The target is a GAF domain-containing protein from Micromonosporaceae, and the sequence used here may represent a single domain of it.

Target sequence: MADQLATATDLALLPGVDPDLPEDTKALLIECATAVVQAVCGGQRIVQVVNDQVVIDLDGHDVGAYLRLPQRPVTAVATVLVGSSPVTDWSAQLSRGRLWRPSGWRSTLLGYPLSQPSGVTVTYTHGYPTGDQRLQLARSAVLSLAAGAASGSLGVAREQIDDYSVQYEAMAARMEASPFLMGRLRGQYGRPARSARLVAPQ

The site is a surface of strands, loops and short helical stretches, met by the second and third helices of an 82-residue minibinder.

Starting binder sequence: SLKEEIVEELKKLTKEIPEEDQYAKDEAKDALEMAENAAKMDDDDEMAKADLKNAAKDLEDAVDEYPDLLNKFKEKVEEFLQ

Predicted structure:
Amino acid sequence: MADQLATATDLALLPGVDPDLPEDTKALLIECATAVVQAVCGGQRIVQVVNDQVVIDLDGHDVGAYLRLPQRPVTAVATVLVGSSPVTDWSAQLSRGRLWRPSGWRSTLLGYPLSQPSGVTVTYTHGYPTGDQRLQLARSAVLSLAAGAASGSLGVAREQIDDYSVQYEAMAARMEASPFLMGRLRGQYGRPARSARLVAPQ
Amino acid sequence: SLKEEIVEELKKLTKEIPEEDQYAKDEAKDALEMAENAAKMDDDDEMAKADLKNAAKDLEDAVDEYPDLLNKFKEKVEEFLQ
């Protein structure tokens, strides 16, 4: 199910990448760079996920007529459950990545709101399909980070090249030192997660 | 009404975001639509209050490079929620 922004094969073709690196090492560097790019973009997957399922927890949150979907762009919404009950009285605003339900998103019984917490389970398709030109910026960023790690230019000791946490921190630091690229990634792909706002000190 | 004032502040905010910041523009337009729908509802409607509060939260990170634009909008939302 996991389409990739870039592959170990892509990395191996770049100039300056050690030809003796093991395949497992190249795959780890791609995985790590992908995680960094996705994190910079607010947790966006960017590459397409078909019929991804999410449970949006309503407990402790304000509940209105709109429900924001966490991944973008949205291309299809297949099913929506309020609690365990399928509902069809909603409209998808795909270009805005949200659902509208005039009766609201709380579970009810005989028209009265239920007192216990409920979630909304949404099955939807998001992201750009493999081969889409809009993936090129994200793909370039992943390859740039992975190539830096593969060539030793991020300052990670060779003995630690297979340490995911060390590589993640080095790649994240490289990204923080590249504010122009980070701004372009966030502008093209970013969507802040609602839950991140709920934990921020105010 | 206070909700109509919130709508007017969002219209101003949307116009003042630079055209090249498409992400901030899109988030502001989304918040404006939510506020326009909330303005059609009763002032004590809990869904309208929730949608406005969520619109403010949605905008906060998206326009953090323009903090002065958010101030009046957030003040009006807080006043309405009183």
């Amino acid at each position: 199910m996991a389409d990739q922004l870039a592959t170990a094969t892509d990395l191996a073709l770049l100039p300056g990448v050690d030809p003796d690196l093991p395949e497992d090492t190249k795959a780890l560097l791609i995985e790590c760079a992908t995680a960094v790019v996705q994190a910079v973009c607010g947790g966006q997957r960017i590459v397409q996920v078909v019929n991804d399922q999410v449970v949006i927890d309503l407990d402790g949150h304000d509940v209105g007529a709109y429900l924001r979907l966490p991944q973008r762009p949205v291309t299809a919404v297949a099913t929506v459950l309020v609690g365990s009950s399928p509902v069809t009285d909603w409209s998808a605003q795909l270009s805005r990545g949200r659902l509208w339900r005039p009766s609201g998103w709380r579970s009810t019984l005989l028209g009265y709101p239920l007192s216990q917490p409920s979630g909304v389970t949404v099955t939807y398709t998001h992201g750009y399909p493999t081969g889409d030109q809009r993936l090129q910026l994200a793909r370039s960023a992943v390859l740039s980070l992975a190539a830096g790690a593969a060539s030793g230019s991020l300052g990670v000791a060779r003995e630690q090249i297979d340490d995911y946490s060390v590589q993640y921190e080095a790649m994240a630091a490289r990204m923080e030192a590249s504010p122009f690229l980070m701004g372009r990634l966030r502008g093209q792909y970013g969507r802040p997660a609602r839950s991140a706002r709920l934990v921020a000190p105010q | 009404s206070l909700k109509e004032e919130i709508v007017e502040e969002l219209k101003k905010l949307t116009k003042e975001i630079p055209e090249e910041d498409q992400y901030a523009k899109d988030e502001a337009k989304d918040a404006l639509e939510m506020a326009e729908n909330a303005a059609k509802m009763d002032d004590d409607d809990e869904m309208a209050k929730a949608d406005l509060k969520n619109a403010a939260k949605d905008l906060e990170d998206a326009v953090d490079e323009y903090p002065d634009l958010l101030n009046k909008f957030k003040e009006k939302v807080e006043e309405f929620l009183q």

On the target, the site includes the segment from Asp62 to Tyr66, a loop around Ser103, and several arginines, among them Arg68, Arg96 and Arg98. All structures and effects on binding described here are computed predictions, not measurements. Each candidate is compared with the reference, the best design up to that point.

## Candidate 1: E33R+D51E

In the starting binder, Glu33 forms salt bridges with target Arg96 and Arg98, while Asp51 lies against target Gly64 and Tyr66 and hydrogen-bonds to the Ala65 backbone. Introducing E33R+D51E greatly decreases the predicted affinity. No reliable bound arrangement emerges. Arginine at position 33 probably repels the target arginines, and the longer Glu51 may fit poorly against the backbone, but the effects cannot be separated.

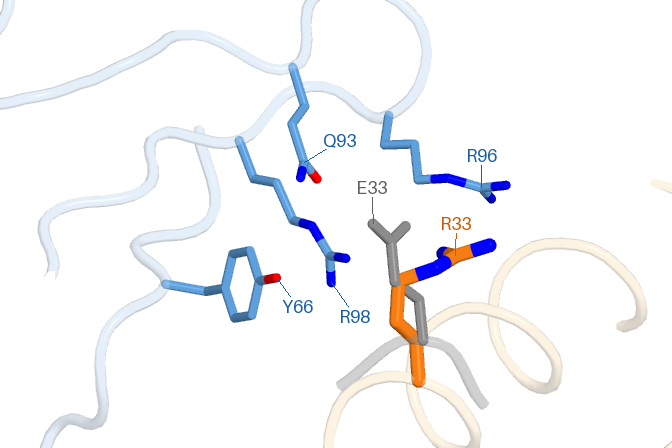
E33R near target Arg96 and Arg98, with the old side chain in gray, the new one in orange and target residues in blue. Only one of the repeated predictions is pictured each time, with dashes for its possible hydrogen bonds; the discussion ignores those that don't recur across predictions.

## Candidate 2: M34W+K57Q

Binder Met34 rests on target Tyr66, and binder Lys57 pairs with target Asp62. Upon M34W+K57Q, the complex is predicted to form much less readily. The binder cannot be placed with confidence. Tryptophan may be too bulky for the space beside Tyr66, and glutamine gives up a complementary charge.

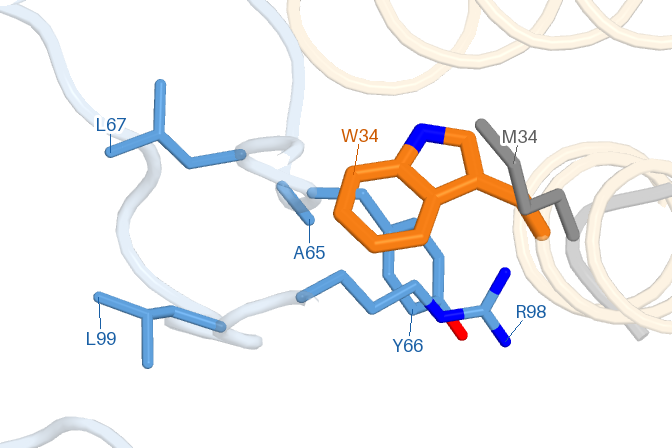
M34W laid onto the reference pose, near target Tyr66 and Arg98.

## Candidate 3: M47G+D61E

Binder Met47 contacts target Gly64 and Ser103, and binder Asp61 touches target Pro192. With M47G+D61E, the candidate is likely a poorer binder than the reference. Glu61 keeps the proline contact, but Gly47 only grazes Gly64, and binder Lys57 loses its salt bridge. Glycine plausibly costs both packing and helix stability.

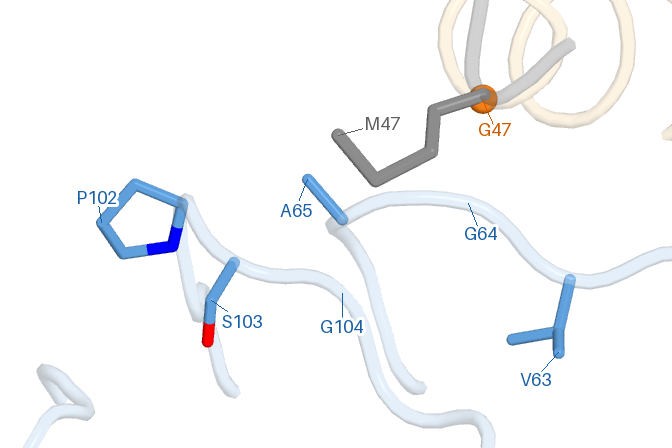
M47G near target Gly64 and Ser103.

## Candidate 4: E27D+K53R

Binder Glu27 forms a salt bridge with target Arg68, as binder Lys53 does with target Asp62. Introducing E27D+K53R increases the predicted affinity, and this candidate becomes the reference.

The binder shifts on the target. Asp27 now pairs with target Arg72, while Arg53 retains Asp62. Binder Tyr23 gains hydrogen bonds to target Arg72 and, backbone to backbone, Gly187, although binder Asp58 loses its bridge to target Arg194. The benefit may come from this overall repositioning.

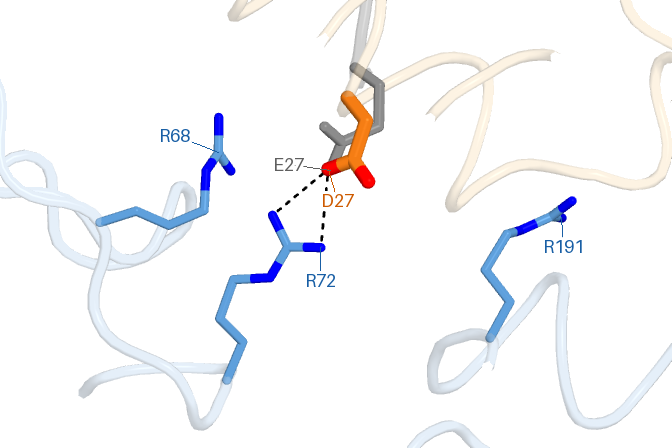
E27D near target Arg68 and Arg72.

## Candidate 5: M47K+E65L

Binder Met47 still lies against target Gly64 and Ser103, and Glu65, in a binder loop, pairs with target Arg186. Upon M47K+E65L, the modelled complex forms far less readily. Lys47 lies along target Pro102 to Gly104, while Leu65 merely brushes target Arg191. Losing a salt bridge and making the binder more positive probably both hurt at an arginine-rich site.

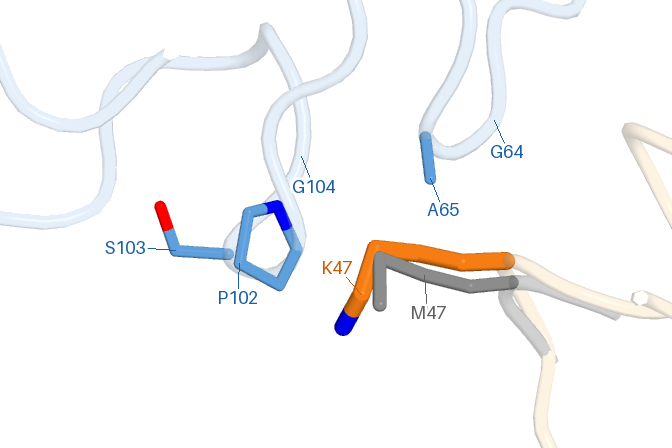
M47K near target Pro102, Ser103 and Gly104.

## Candidate 6: D30S+Y66I

Binder Asp30 makes a salt bridge with target Arg96 and a backbone hydrogen bond with Arg98. The binder's own Tyr66 has no persistent target contact. With D30S+Y66I, the candidate is likely on par with the reference, and neither mutation is kept. Ser30 preserves only the hydrogen bond, but binder Ile66 and Asp61 engage target Arg194, which may offset the lost bridge.

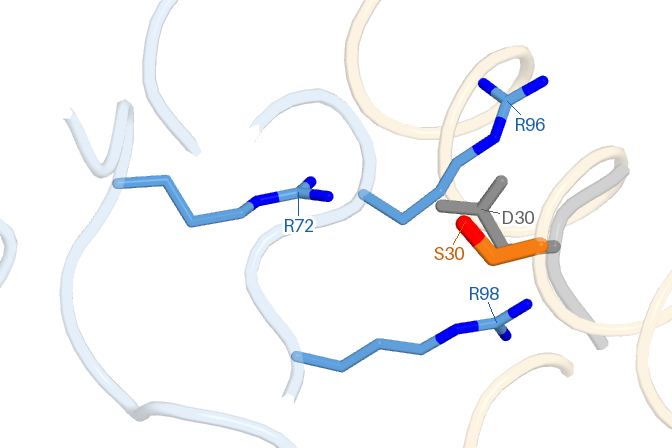
D30S near target Arg72, Arg96 and Arg98.

## Candidate 7: A24Q+A50N

Binder Ala24 scarcely reaches target Arg191, whereas Ala50 sits against target Asp62 and Val63. Introducing A24Q+A50N decreases the computed affinity. Gln24 now contacts Arg191 and Asn50 hydrogen-bonds to the Val63 backbone, but binder Arg53 loses its salt bridge and binder Tyr23 its packing against target Gly187. The larger side chains seem to disturb more useful contacts than they add.

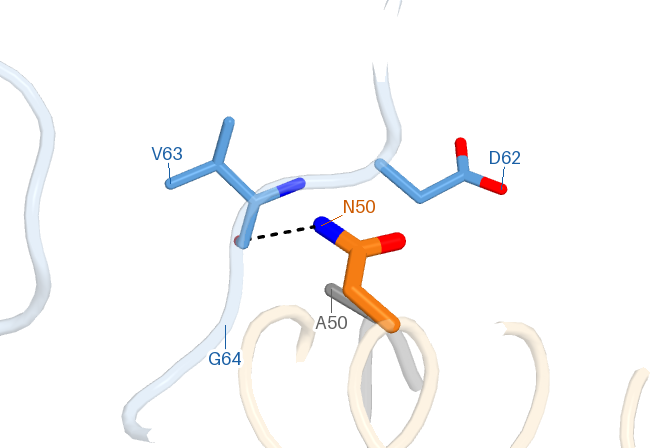
A50N near target Asp62, Val63 and Gly64.

## Candidate 8: A50F+D51E

Binder Ala50 touches target Asp62 and Val63, while its neighbor Asp51 contacts target Tyr66 and the Ala65 backbone. Upon A50F+D51E, the complex is expected to form much less readily. No dependable pose is found. Helix 3 may approach this segment too closely to accept larger residues.

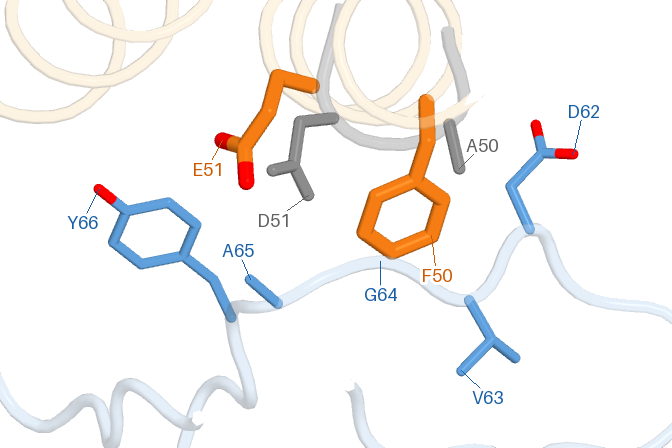
A50F+D51E laid onto the reference pose, beside target Asp62 to Tyr66.

## Candidate 9: M47Y+D58W

Binder Met47 contacts target Gly64 and Ser103, and binder Asp58 pairs with target Arg68. M47Y+D58W likely gives a far poorer binder than the reference. Tyr47 adds a hydrogen bond to the Ser103 backbone, and Trp58 lies against target Arg68 and Arg98. The added aromatic contact apparently cannot replace the salt bridge, although either mutation could be responsible.

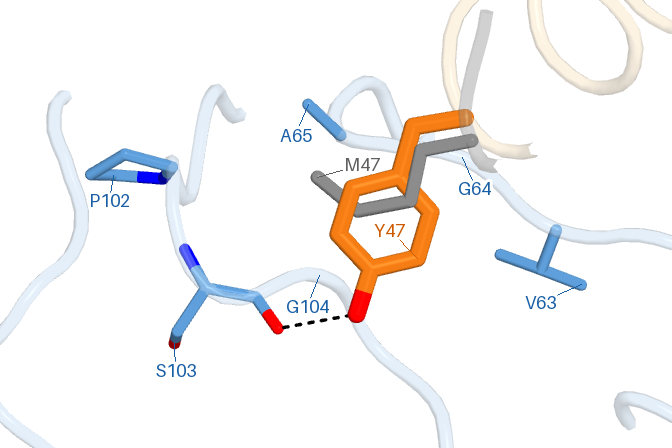
M47Y near target Gly64, Ser103 and Gly104.

## Candidate 10: E33R+K57E

Binder Glu33 pairs with target Arg96 and Arg98, while Lys57 has no stable partner in this reference. Introducing E33R+K57E sharply decreases the predicted affinity. As in the earlier candidate carrying E33R, the binder finds no convincing placement, which strengthens the case for repulsion at position 33. Glu57 might also repel target Asp62.

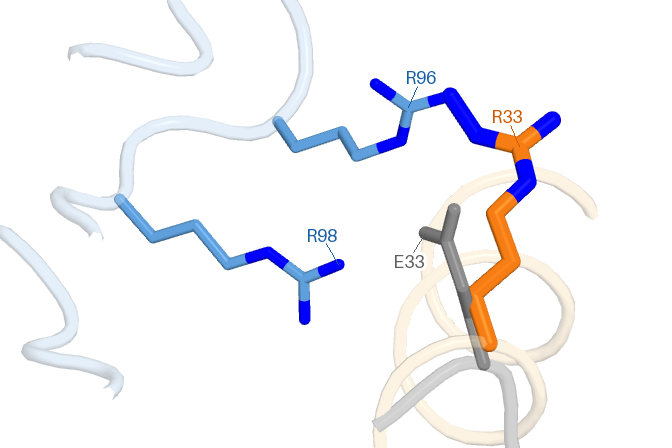
E33R near target Arg96 and Arg98.

## Candidate 11: D58L+E65R

Binder Asp58 and Glu65 form salt bridges with target Arg68 and Arg186, respectively. Upon D58L+E65R, the complex is predicted to form far less readily. Leu58 touches Arg68 without balancing its charge, Arg65 sits near the like-charged Arg186, and binder Tyr23 loses its backbone hydrogen bond. Poorer charge complementarity is the likely cause, despite a new bridge from binder Asp61 to target Arg194.

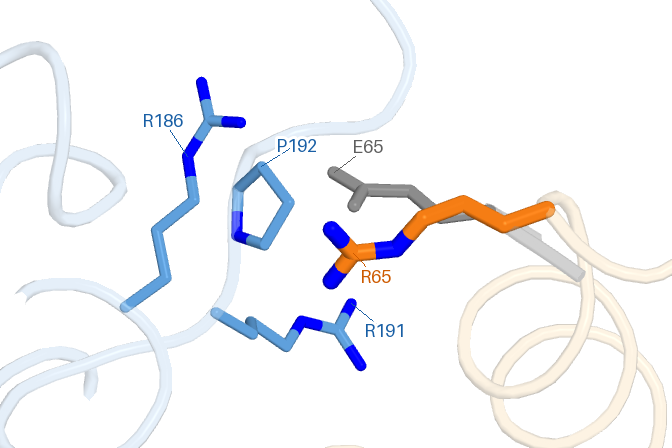
E65R near target Arg186 and Arg191.

## Candidate 12: E19D+R53K

Binder Glu19 lies in a loop without lasting target contact, and Arg53 pairs with target Asp62. With E19D+R53K, binding is likely on par with that of the reference, which is retained. Asp19 remains unengaged, and Lys53 makes the same salt bridge as arginine. Either positive residue appears to serve, hinting that K53R was not the main source of the gain in candidate 4.

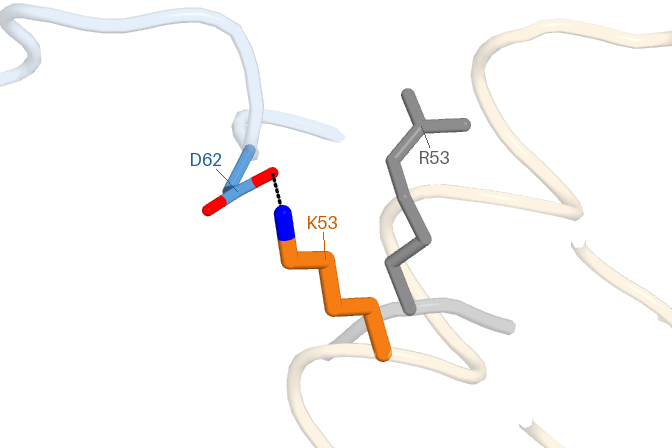
R53K beside target Asp62.

## Candidate 13: M47L+D61Q

Binder Met47 rests on target Gly64 and Ser103, while Asp61 has no consistent contact in this reference. Introducing M47L+D61Q increases the predicted affinity, and both mutations are carried forward. Leu47 extends the packing to target Gly104, Gln61 makes a backbone hydrogen bond with target Arg191, and binder Asp51 gains one to the backbone of target Tyr66. Leucine may seat helix 3 more snugly, though glutamine could share the credit.

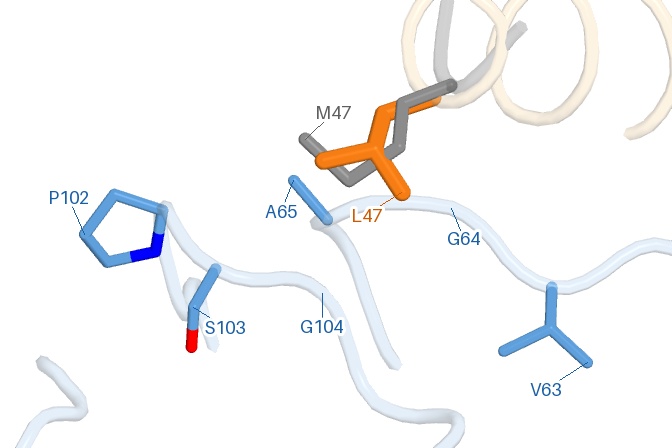
M47L near target Gly64, Ser103 and Gly104.

## Candidate 14: D27E+A31L

Binder Asp27 pairs with target Arg72, and Ala31 makes no sustained target contact. Upon D27E+A31L, the modelled complex forms more readily, giving a new reference. The restored Glu27 reaches both Arg68 and Arg72. Binder Asp26 and Lys29 gain contacts with target Arg96, while binder Asp30 loses some of its own. The longer acid may suit the shifted pose. Leu31 does not engage the target, so its contacts cannot explain any contribution it makes.

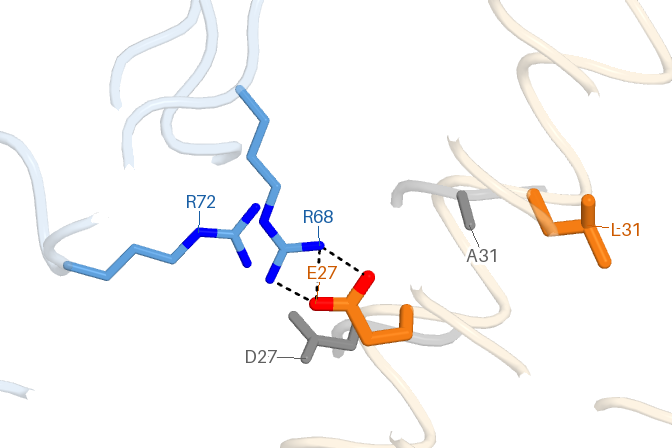
D27E+A31L with target Arg68 and Arg72.

## Candidate 15: D51F+D58G

Binder Asp51 hydrogen-bonds to the backbone of target Ala65 and Tyr66, and binder Asp58 pairs with target Arg68. With D51F+D58G, the candidate is likely a much poorer binder than the reference. No trustworthy complex is obtained. Neither replacement can make the original side-chain interactions, so helix 3 probably loses its polar anchors.

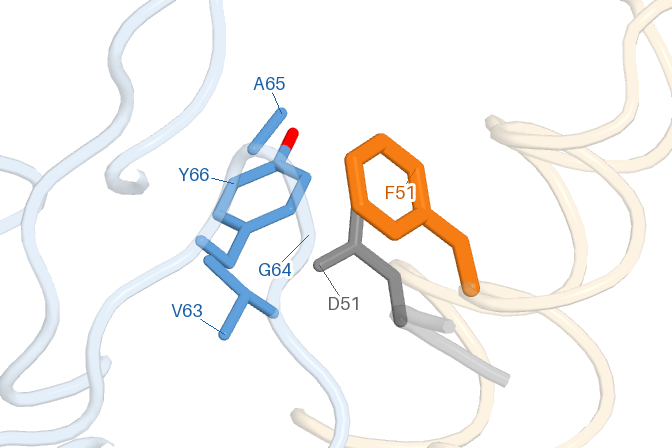
D51F laid onto the reference pose, near target Gly64, Ala65 and Tyr66.

## What the target wants from a binder

The best design is candidate 14, which is predicted to bind far better than the starting sequence. It carries A31L+M47L+K53R+D61Q, position 27 having returned to glutamate.

Final binder sequence: SLKEEIVEELKKLTKEIPEEDQYAKDEAKDLLEMAENAAKMDDDDELAKADLRNAAKDLEQAVDEYPDLLNKFKEKVEEFLQ

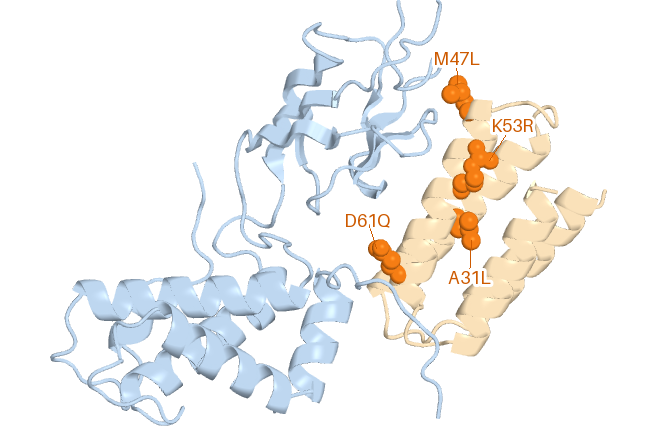
The final complex, with the target in pale blue, the binder in pale orange and side chains that differ from the start as orange spheres.

The predictions favor an acidic binder face opposite the target's arginines. In the confidently modelled final interface, Asp26, Glu27, Asp30 and Glu33 of helix 2 meet the target cluster of Arg68, Arg72, Arg96 and Arg98, although Asp30 appears replaceable. Binder Asp58 also pairs with Arg68, and the loop residues Asp21, Asp64 and Glu65 reach target Arg191 or Arg197. Positive charge is favored opposite target Asp62, at binder positions 53 and 57.

Elsewhere, the predictions favor a close fit: a small alanine at binder position 50, an aspartate at 51 to bond with the target backbone, and a medium-sized hydrophobic residue such as leucine at 47. Binder Met34 covers target Tyr66, and binder Tyr23 lies against target Gly187 and Gly190.

Because the mutations come in pairs, single-position preferences remain inferences. Together, the predictions argue against positive charge at 33 or 65, loss of the acid at 58, larger side chains at 34, 50 or 51, and glycine, lysine or tyrosine at 47.